A nanobody against a bacterial HEAT repeat protein

The surface our nanobody covers is a patch of helices on a bacterial HEAT repeat protein, where hydrophobic side chains lie among charged ones. Every structure and contact here comes from a computer model, and every effect on binding is predicted from those models, not measured.

The target sequence: MPDVVAFHISRLKDKNPEVRIKSARELGLIGDPIALPALEELFRVETDPEVKRAAQEAGRAIYEKQKSKGQS

The starting nanobody: EVQLVESGGGLVQPGGSLTLSCAASGFTVSTYNMAWYRQAPGKKRELVAGIHLVIGTEYMDSVKGRFTISRDNAKNSVYLQMNSLRAEDTAVYYCAAAYRPGGPPDYWGQGTLVTVSS

Backbone model:
Amino acid sequence: MPDVVAFHISRLKDKNPEVRIKSARELGLIGDPIALPALEELFRVETDPEVKRAAQEAGRAIYEKQKSKGQS
Amino acid sequence: EVQLVESGGGLVQPGGSLTLSCAASGFTVSTYNMAWYRQAPGKKRELVAGIHLVIGTEYMDSVKGRFTISRDNAKNSVYLQMNSLRAEDTAVYYCAAAYRPGGPPDYWGQGTLVTVSS
């Protein structure tokens, strides 16, 4: 089965900004920290402020999920 | 050559405030995950605050509401505003830079001493 995290990482480079936003949000919901480098790269190269915000929201969501797991 | 130079440490009374500065050279702070760590005598070095590209800011629980990390890209510098200081904040404070999120810092400063005496 295709890795759902890898699928959404590949779509962070889609030509459609709505696809980039949706995939960033999905990575945030999944919460796997393996996505953080790709979200950082998106943030570094992105010019659309809504896509940049989605990358940051996803990165924050991943961090918060990892922090709650480490506490429990 | 990469350098991180901390300044602003000193002796301060409990309840007082200090601003630590970290001037970077050899790289651009806006492209790195920046953080402040501290190490008290006899204790392990611990993360105090971080300012990250996509994670945002983070603080250790004991400093939330009292400390604020910030970045000034024009000066290529990072700051730690420390308010309501307590004796347990006494430590050497280190600026650190990491290129990868969640990875170990690639660069460290030499540290600046903060002493909060009661």

Numbering runs sequentially along each chain, not by an antibody scheme. The target offers nonpolar surface at L36, P37, F43, A55, G59 and Y63, and polar or charged groups at E40, R44, Q56 and R60. The nanobody meets them with T31 and N33 in CDR1, with L53, V54, I55, T57 and E58 in CDR2, and with Y99 and P101 in CDR3. All mutations are in the nanobody, and each mutant is compared with the parent sequence, meaning the best design so far.

Should the combination of L53I, V54A and Y99H be avoided?

Prediction: Yes, binding drops sharply. In the parent sequence, L53 and Y99 rest against the target's R44, while V54 nestles among its E40, F43, A55 and G59. The mutant cannot be placed reliably on the target. Alanine may leave a gap where valine sat, but any of the three mutations could be responsible.

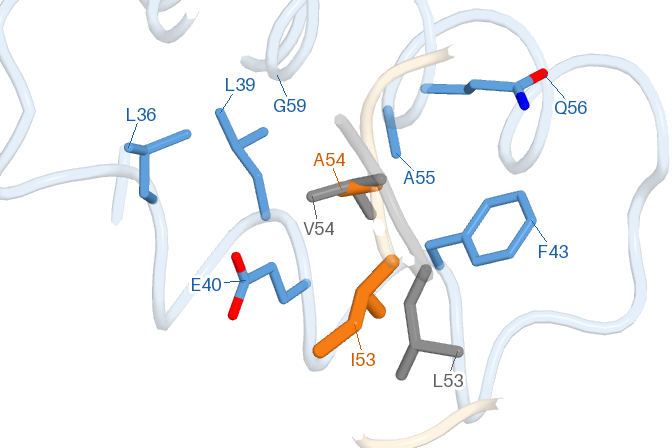
V54A and L53I near target residues E40, F43, A55 and G59, with old side chains in gray, new ones in orange and the target's residues in blue. Here and below, any dashes link polar atoms that lie close in one sampled model; the discussion ignores those that don't recur across predictions.

Could you check whether T31Y with L53I gives the target a stronger partner than the parent sequence?

Prediction: Yes, a stronger partner. Position 31 keeps its backbone hydrogen bond to the target's R44. Isoleucine at 53 retains leucine's contacts and also reaches the target's F43. That added hydrophobic contact may help, though neither mutation is tested alone. Both are carried forward.

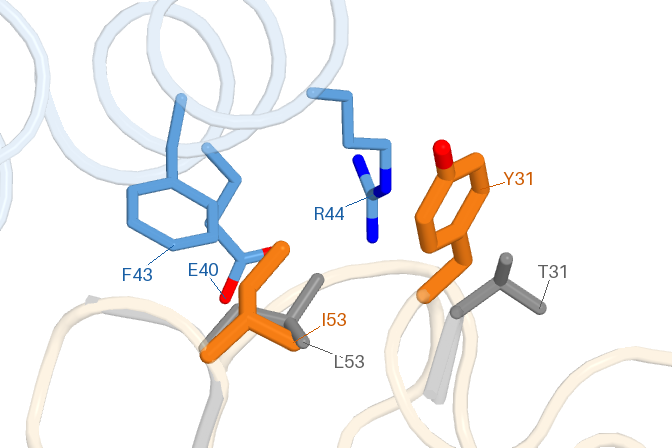
L53I and T31Y beside the target's E40, F43 and R44.

If Y31W and V54N were made, would you call the result a stronger or weaker binder?

Prediction: Much weaker. Before the change, Y31 has its backbone bond to the target's R44, and V54 is surrounded by the target's E40, F43, A55, Q56 and G59. Afterwards no dependable complex emerges. Burying a polar amide in valine's place is a plausible cost, although the bulky tryptophan may contribute.

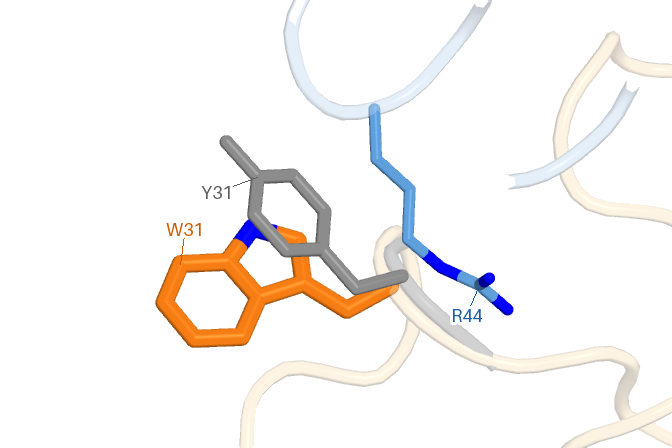
Y31W beside the target's R44, with the mutant laid onto the pose of the parent sequence.

Should P101V, in CDR3, be avoided?

Prediction: No, it boosts binding. Proline lies against the target's L36, P37 and E40. Valine keeps L36 and E40 and adds a backbone hydrogen bond to E40, probably because it has the backbone NH that proline lacks. Elsewhere, Y31 reaches the target's F43 and I55 its G59, while E58 loses its hydrogen bond to the target's Y63. P101V joins the parent sequence.

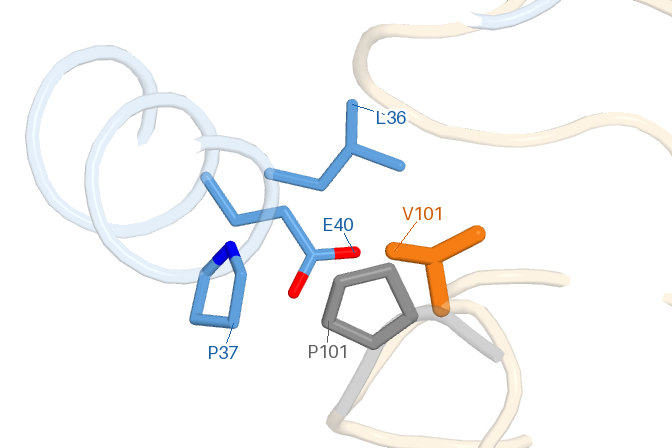
P101V with the target's L36, P37 and E40.

Do Y31T, I53L and G103S together give the target a stronger partner?

Prediction: Yes, a stronger one. The first two restore the starting residues. T31 gives up tyrosine's packing against the target's F43 and R44 but keeps the backbone bond, and L53 touches the same residues as isoleucine. I55 slips off the target's G59, and position 103 in CDR3 has no lasting contact before or after. These contacts do not explain the gain; serine might steady the loop, but that is a guess. All three are carried forward.

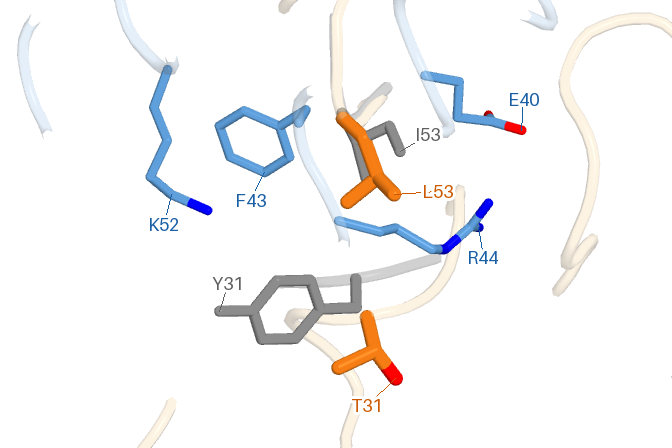
I53L and Y31T near the target's E40, F43, R44 and K52.

With I55T and R100L, would you expect a stronger or weaker binder?

Prediction: Far weaker. I55 ordinarily lies against the target's L36 and Y63, while R100 in CDR3 only grazes its E40. The mutant has no trustworthy pose to inspect. Smaller, more polar threonine may cover that hydrophobic surface poorly, and losing arginine's charge could also matter.

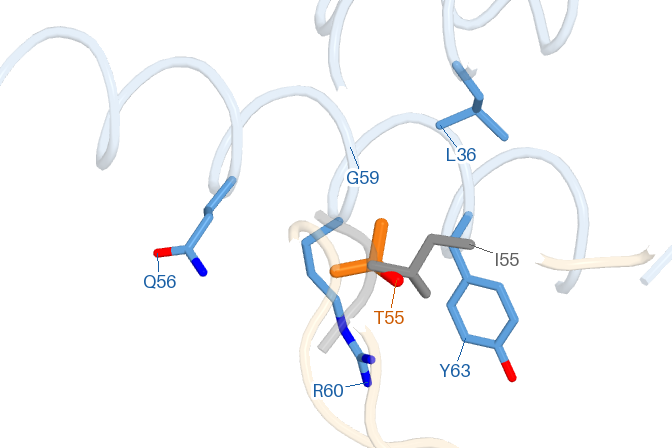
I55T among the target's L36, R60 and Y63, with the mutant overlaid on the pose of the parent sequence.

Should we steer clear of V101L with S103G?

Prediction: Yes, binding drops. Leucine keeps the backbone bond to the target's E40 and the contact with L36, but loses valine's packing against P37 and E40. CDR2 contacts shift too: I55 leaves the target's L36 and takes over its G59 from V54. Leucine may fit less neatly, or the loop may miss serine, even though position 103 still has no steady contact.

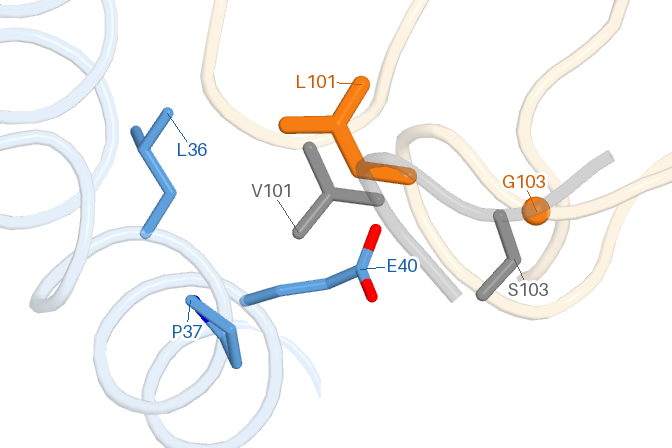
V101L and S103G, shown with the target's L36, P37 and E40.

Would the target find a stronger partner in a mutant carrying I55Y, Y99Q and V101K?

Prediction: No, a much weaker one. The original side chains cover the target's L36, P37, E40, R44 and Y63, and with their replacements the model settles on no convincing arrangement. Tyrosine may crowd position 55, and lysine brings a charge next to nonpolar surface, but the effects cannot be separated.

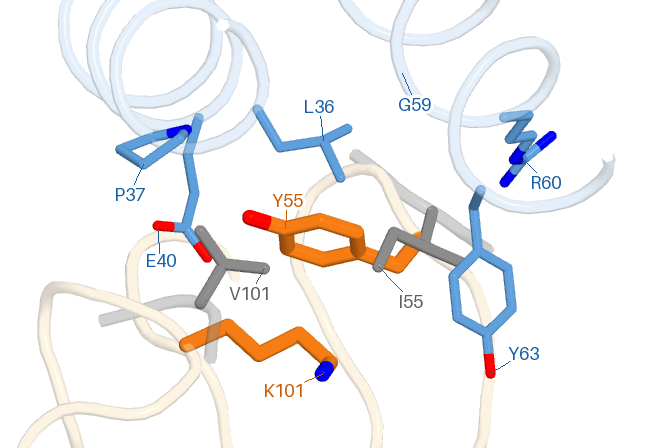
I55Y and V101K near the target's L36, P37, E40 and Y63.

If E58D and V101T were made, would binding be stronger or weaker?

Prediction: Weaker. The shorter aspartate still touches the target's Y63 but no longer hydrogen bonds to it. Threonine, close to valine in shape, gains a hydrogen bond to the target's E40 yet loses the packing against L36, P37 and E40. The new bond apparently does not repay the combined losses.

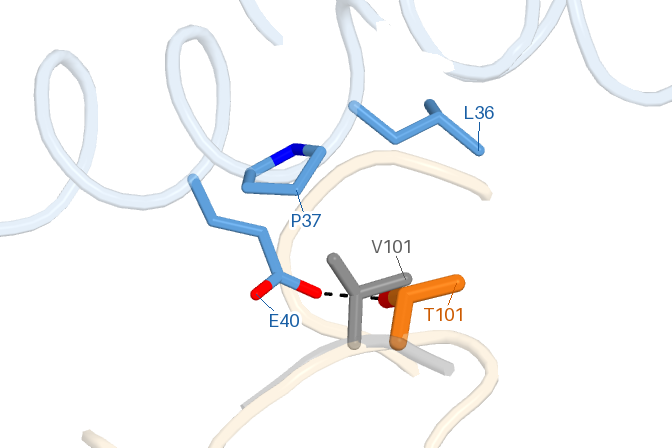
V101T beside the target's L36, P37 and E40.

Is E58W a mutation to avoid?

Prediction: Yes, binding falls steeply. Glutamate both leans on the target's Y63 and hydrogen bonds to it, whereas tryptophan only leans on it. With nothing else mutated, we can infer that glutamate's hydrogen bond, charge or slimmer shape suits this spot better than a large aromatic ring.

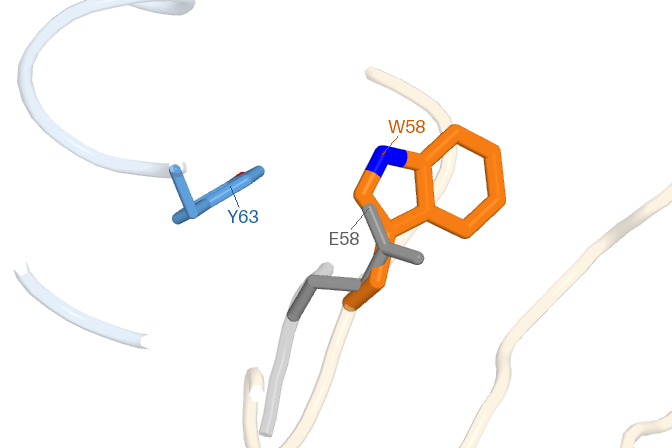
E58W next to the target's Y63.

Can you tell me whether A98G, V101L and S103G make a stronger partner for the target?

Prediction: No, a far weaker one. Leucine again loses packing against the target's P37 and E40, and neither 98 nor 103 holds a steady contact. The same mutant without A98G suffers less, so alanine seems to matter indirectly, perhaps by limiting the flexibility of CDR3.

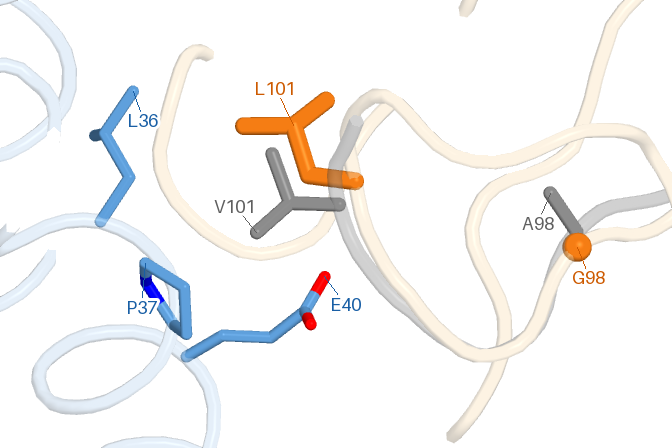
V101L and A98G, shown with the target's L36, P37 and E40.

Suppose we make T57P, Y99D and V101L: is that a stronger or weaker binder?

Prediction: Much weaker. Position 57 keeps its backbone bond to the target's R60. Aspartate at 99 trades tyrosine's packing against the target's R44 for a salt bridge, and leucine sheds the same contacts as before. A salt bridge must pay for stripping water from two charges, so it may be a poor exchange, though the other mutations cloud the comparison.

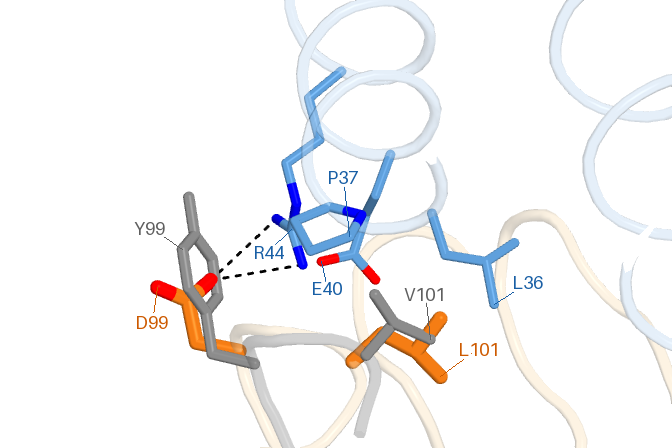
V101L and Y99D with the target's L36, P37, E40 and R44.

Should Y99F be avoided?

Prediction: Not necessarily; it is about neutral. Phenylalanine lies against the target's R44 and keeps the backbone bond, just as tyrosine does, which suggests that the hydroxyl adds little. The parent sequence keeps Y99.

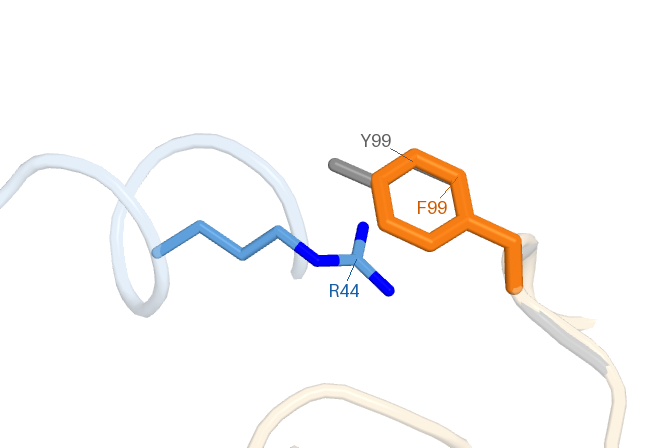
Y99F beside the target's R44.

Could you work out whether T31D, I55L and Y99D give the target a stronger partner?

Prediction: No, a much weaker one. D31 keeps the backbone bond to the target's R44, and D99 again swaps packing for a salt bridge. L55 still touches the target's L36 and Y63, but both it and T57 lose their backbone bonds to the target's R60. Loosening CDR2 and removing the ring at 99 are both plausible causes.

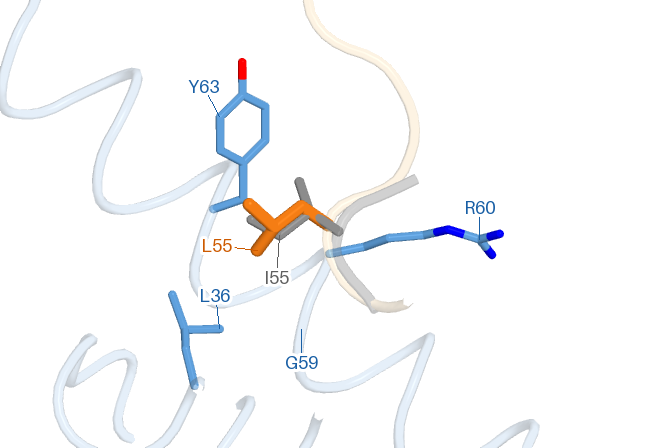
I55L among the target's L36, G59, R60 and Y63.

Would you call a mutant with N33K, V54Y and V101F a stronger or weaker binder?

Prediction: Far weaker. In the parent sequence all three positions meet the target's E40, N33 through a hydrogen bond and the valines through close packing. Every replacement is larger, and the model cannot seat the mutant with any certainty. Crowding may outweigh any attraction between lysine and E40.

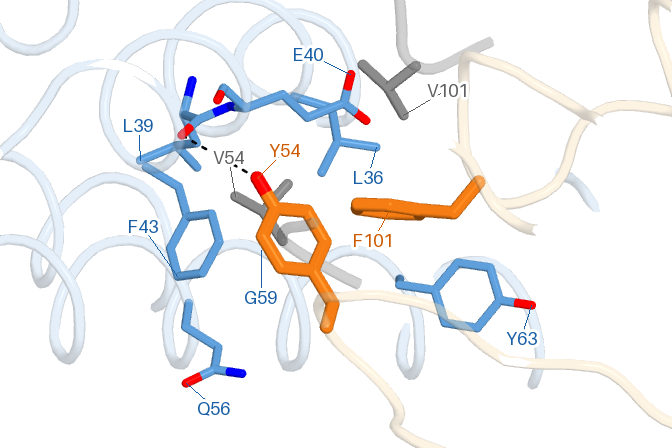
V54Y and V101F near the target's L36, E40, F43 and G59.

Should we avoid V101H?

Prediction: Yes, binding declines. Histidine preserves the backbone bond to the target's E40 but loses valine's packing against L36, P37 and E40, while V54 picks up the target's A55. This single mutation suggests that a compact nonpolar side chain contributes something beyond the backbone bond.

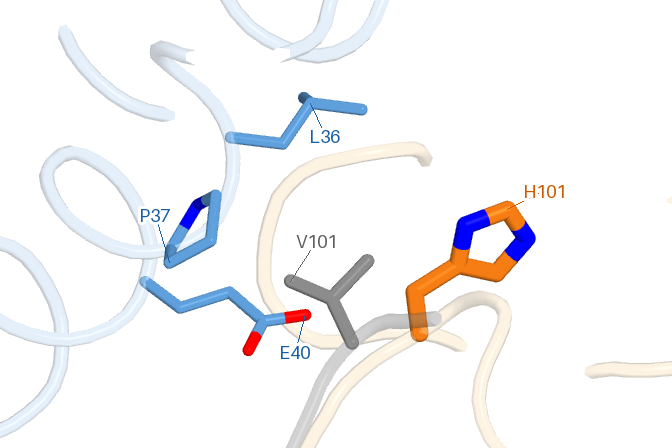
V101H with the target's L36, P37 and E40.

Does T57D give the target a stronger partner than the parent sequence?

Prediction: No, an equivalent one. The bond to the target's R60 comes from the backbone and survives, and aspartate forms no salt bridge, which may be why little changes. Contact with the target's G59 passes from V54 to I55. T57 stays.

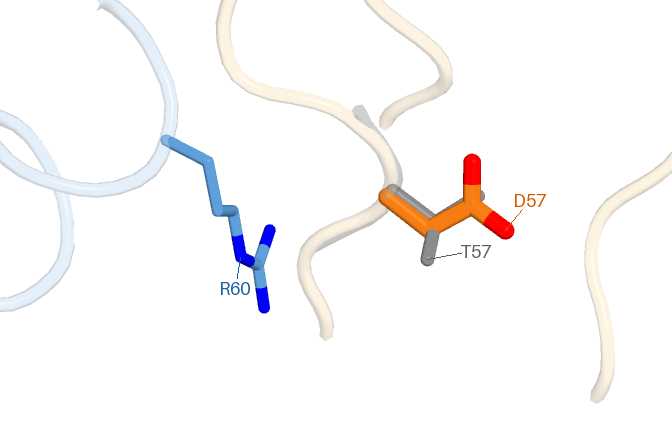
T57D next to the target's R60.

If V54W, Y99F and V101I were made, would the binder be stronger or weaker?

Prediction: Much weaker. No reliable bound structure is found. Y99F is neutral alone, so suspicion falls on the others. Tryptophan is probably too large for valine's niche among the target's E40, F43 and G59, although isoleucine at 101 cannot be cleared.

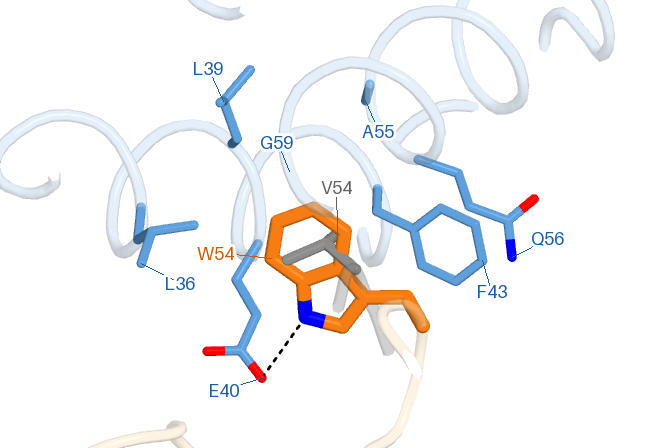
V54W among the target's E40, F43, A55 and G59.

Should T31L, Y99M and R100E together be avoided?

Prediction: Yes, binding drops sharply. L31 and M99 preserve their predecessors' contacts with the target's R44, and E100 merely brushes its P37 and E40. V101 loses touch with P37, while CDR2 gains a little packing. The contacts hardly explain so large a loss, though turning a positive charge negative near the target's E40 may play a part.

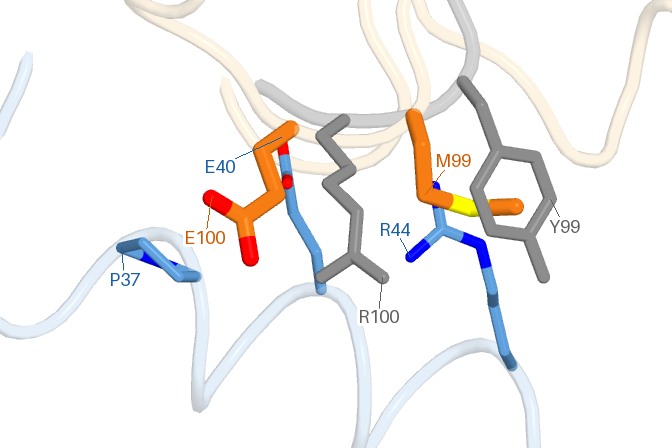
Y99M and R100E near the target's P37, E40 and R44.

The best design overall is the parent sequence produced by Y31T, I53L and G103S. Since two of those mutations are reversions, it differs from the start only by P101V and G103S. It is predicted to bind far better than the starting nanobody, and its interface is modelled with confidence.

Its sequence: EVQLVESGGGLVQPGGSLTLSCAASGFTVSTYNMAWYRQAPGKKRELVAGIHLVIGTEYMDSVKGRFTISRDNAKNSVYLQMNSLRAEDTAVYYCAAAYRVGSPPDYWGQGTLVTVSS

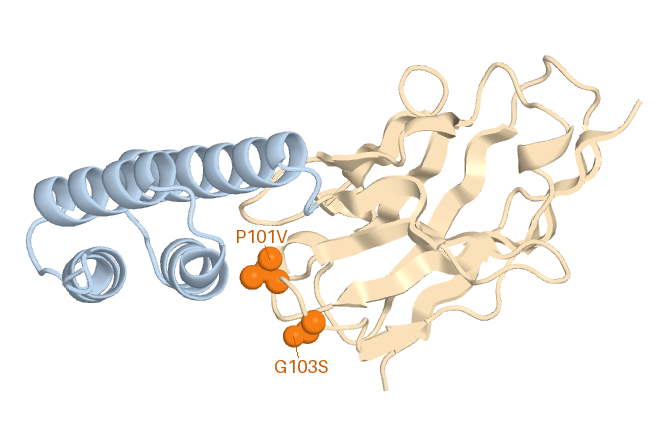
The whole final complex, with the target in pale blue, the nanobody in pale orange and the side chains from P101V and G103S as orange spheres.

So what does this target want from a binder? The predictions favor an aliphatic run in CDR2: leucine or isoleucine at 53 and valine at 54 against the target's E40 and F43, and isoleucine at 55 against its L36 and Y63, with the loop's backbone bonded to its Q56 and R60. They favor glutamate at 58 for the target's Y63, and tyrosine or phenylalanine at 99 against its R44. At 101 they favor valine, which combines a backbone bond to the target's E40 with packing against L36 and P37. The best design also keeps the CDR1 hydrogen bonds from T31 and N33, along with A98 and S103, which may support CDR3 indirectly. Position 57 accepts threonine or aspartate.

The predictions argue most directly against tryptophan at 58, proline or histidine at 101, and glycine at 98. With less certainty, because these mutations come in groups, they discourage replacing V54, I55 or R100, removing the benzene ring at 99, and giving up close packing for a new hydrogen bond or salt bridge.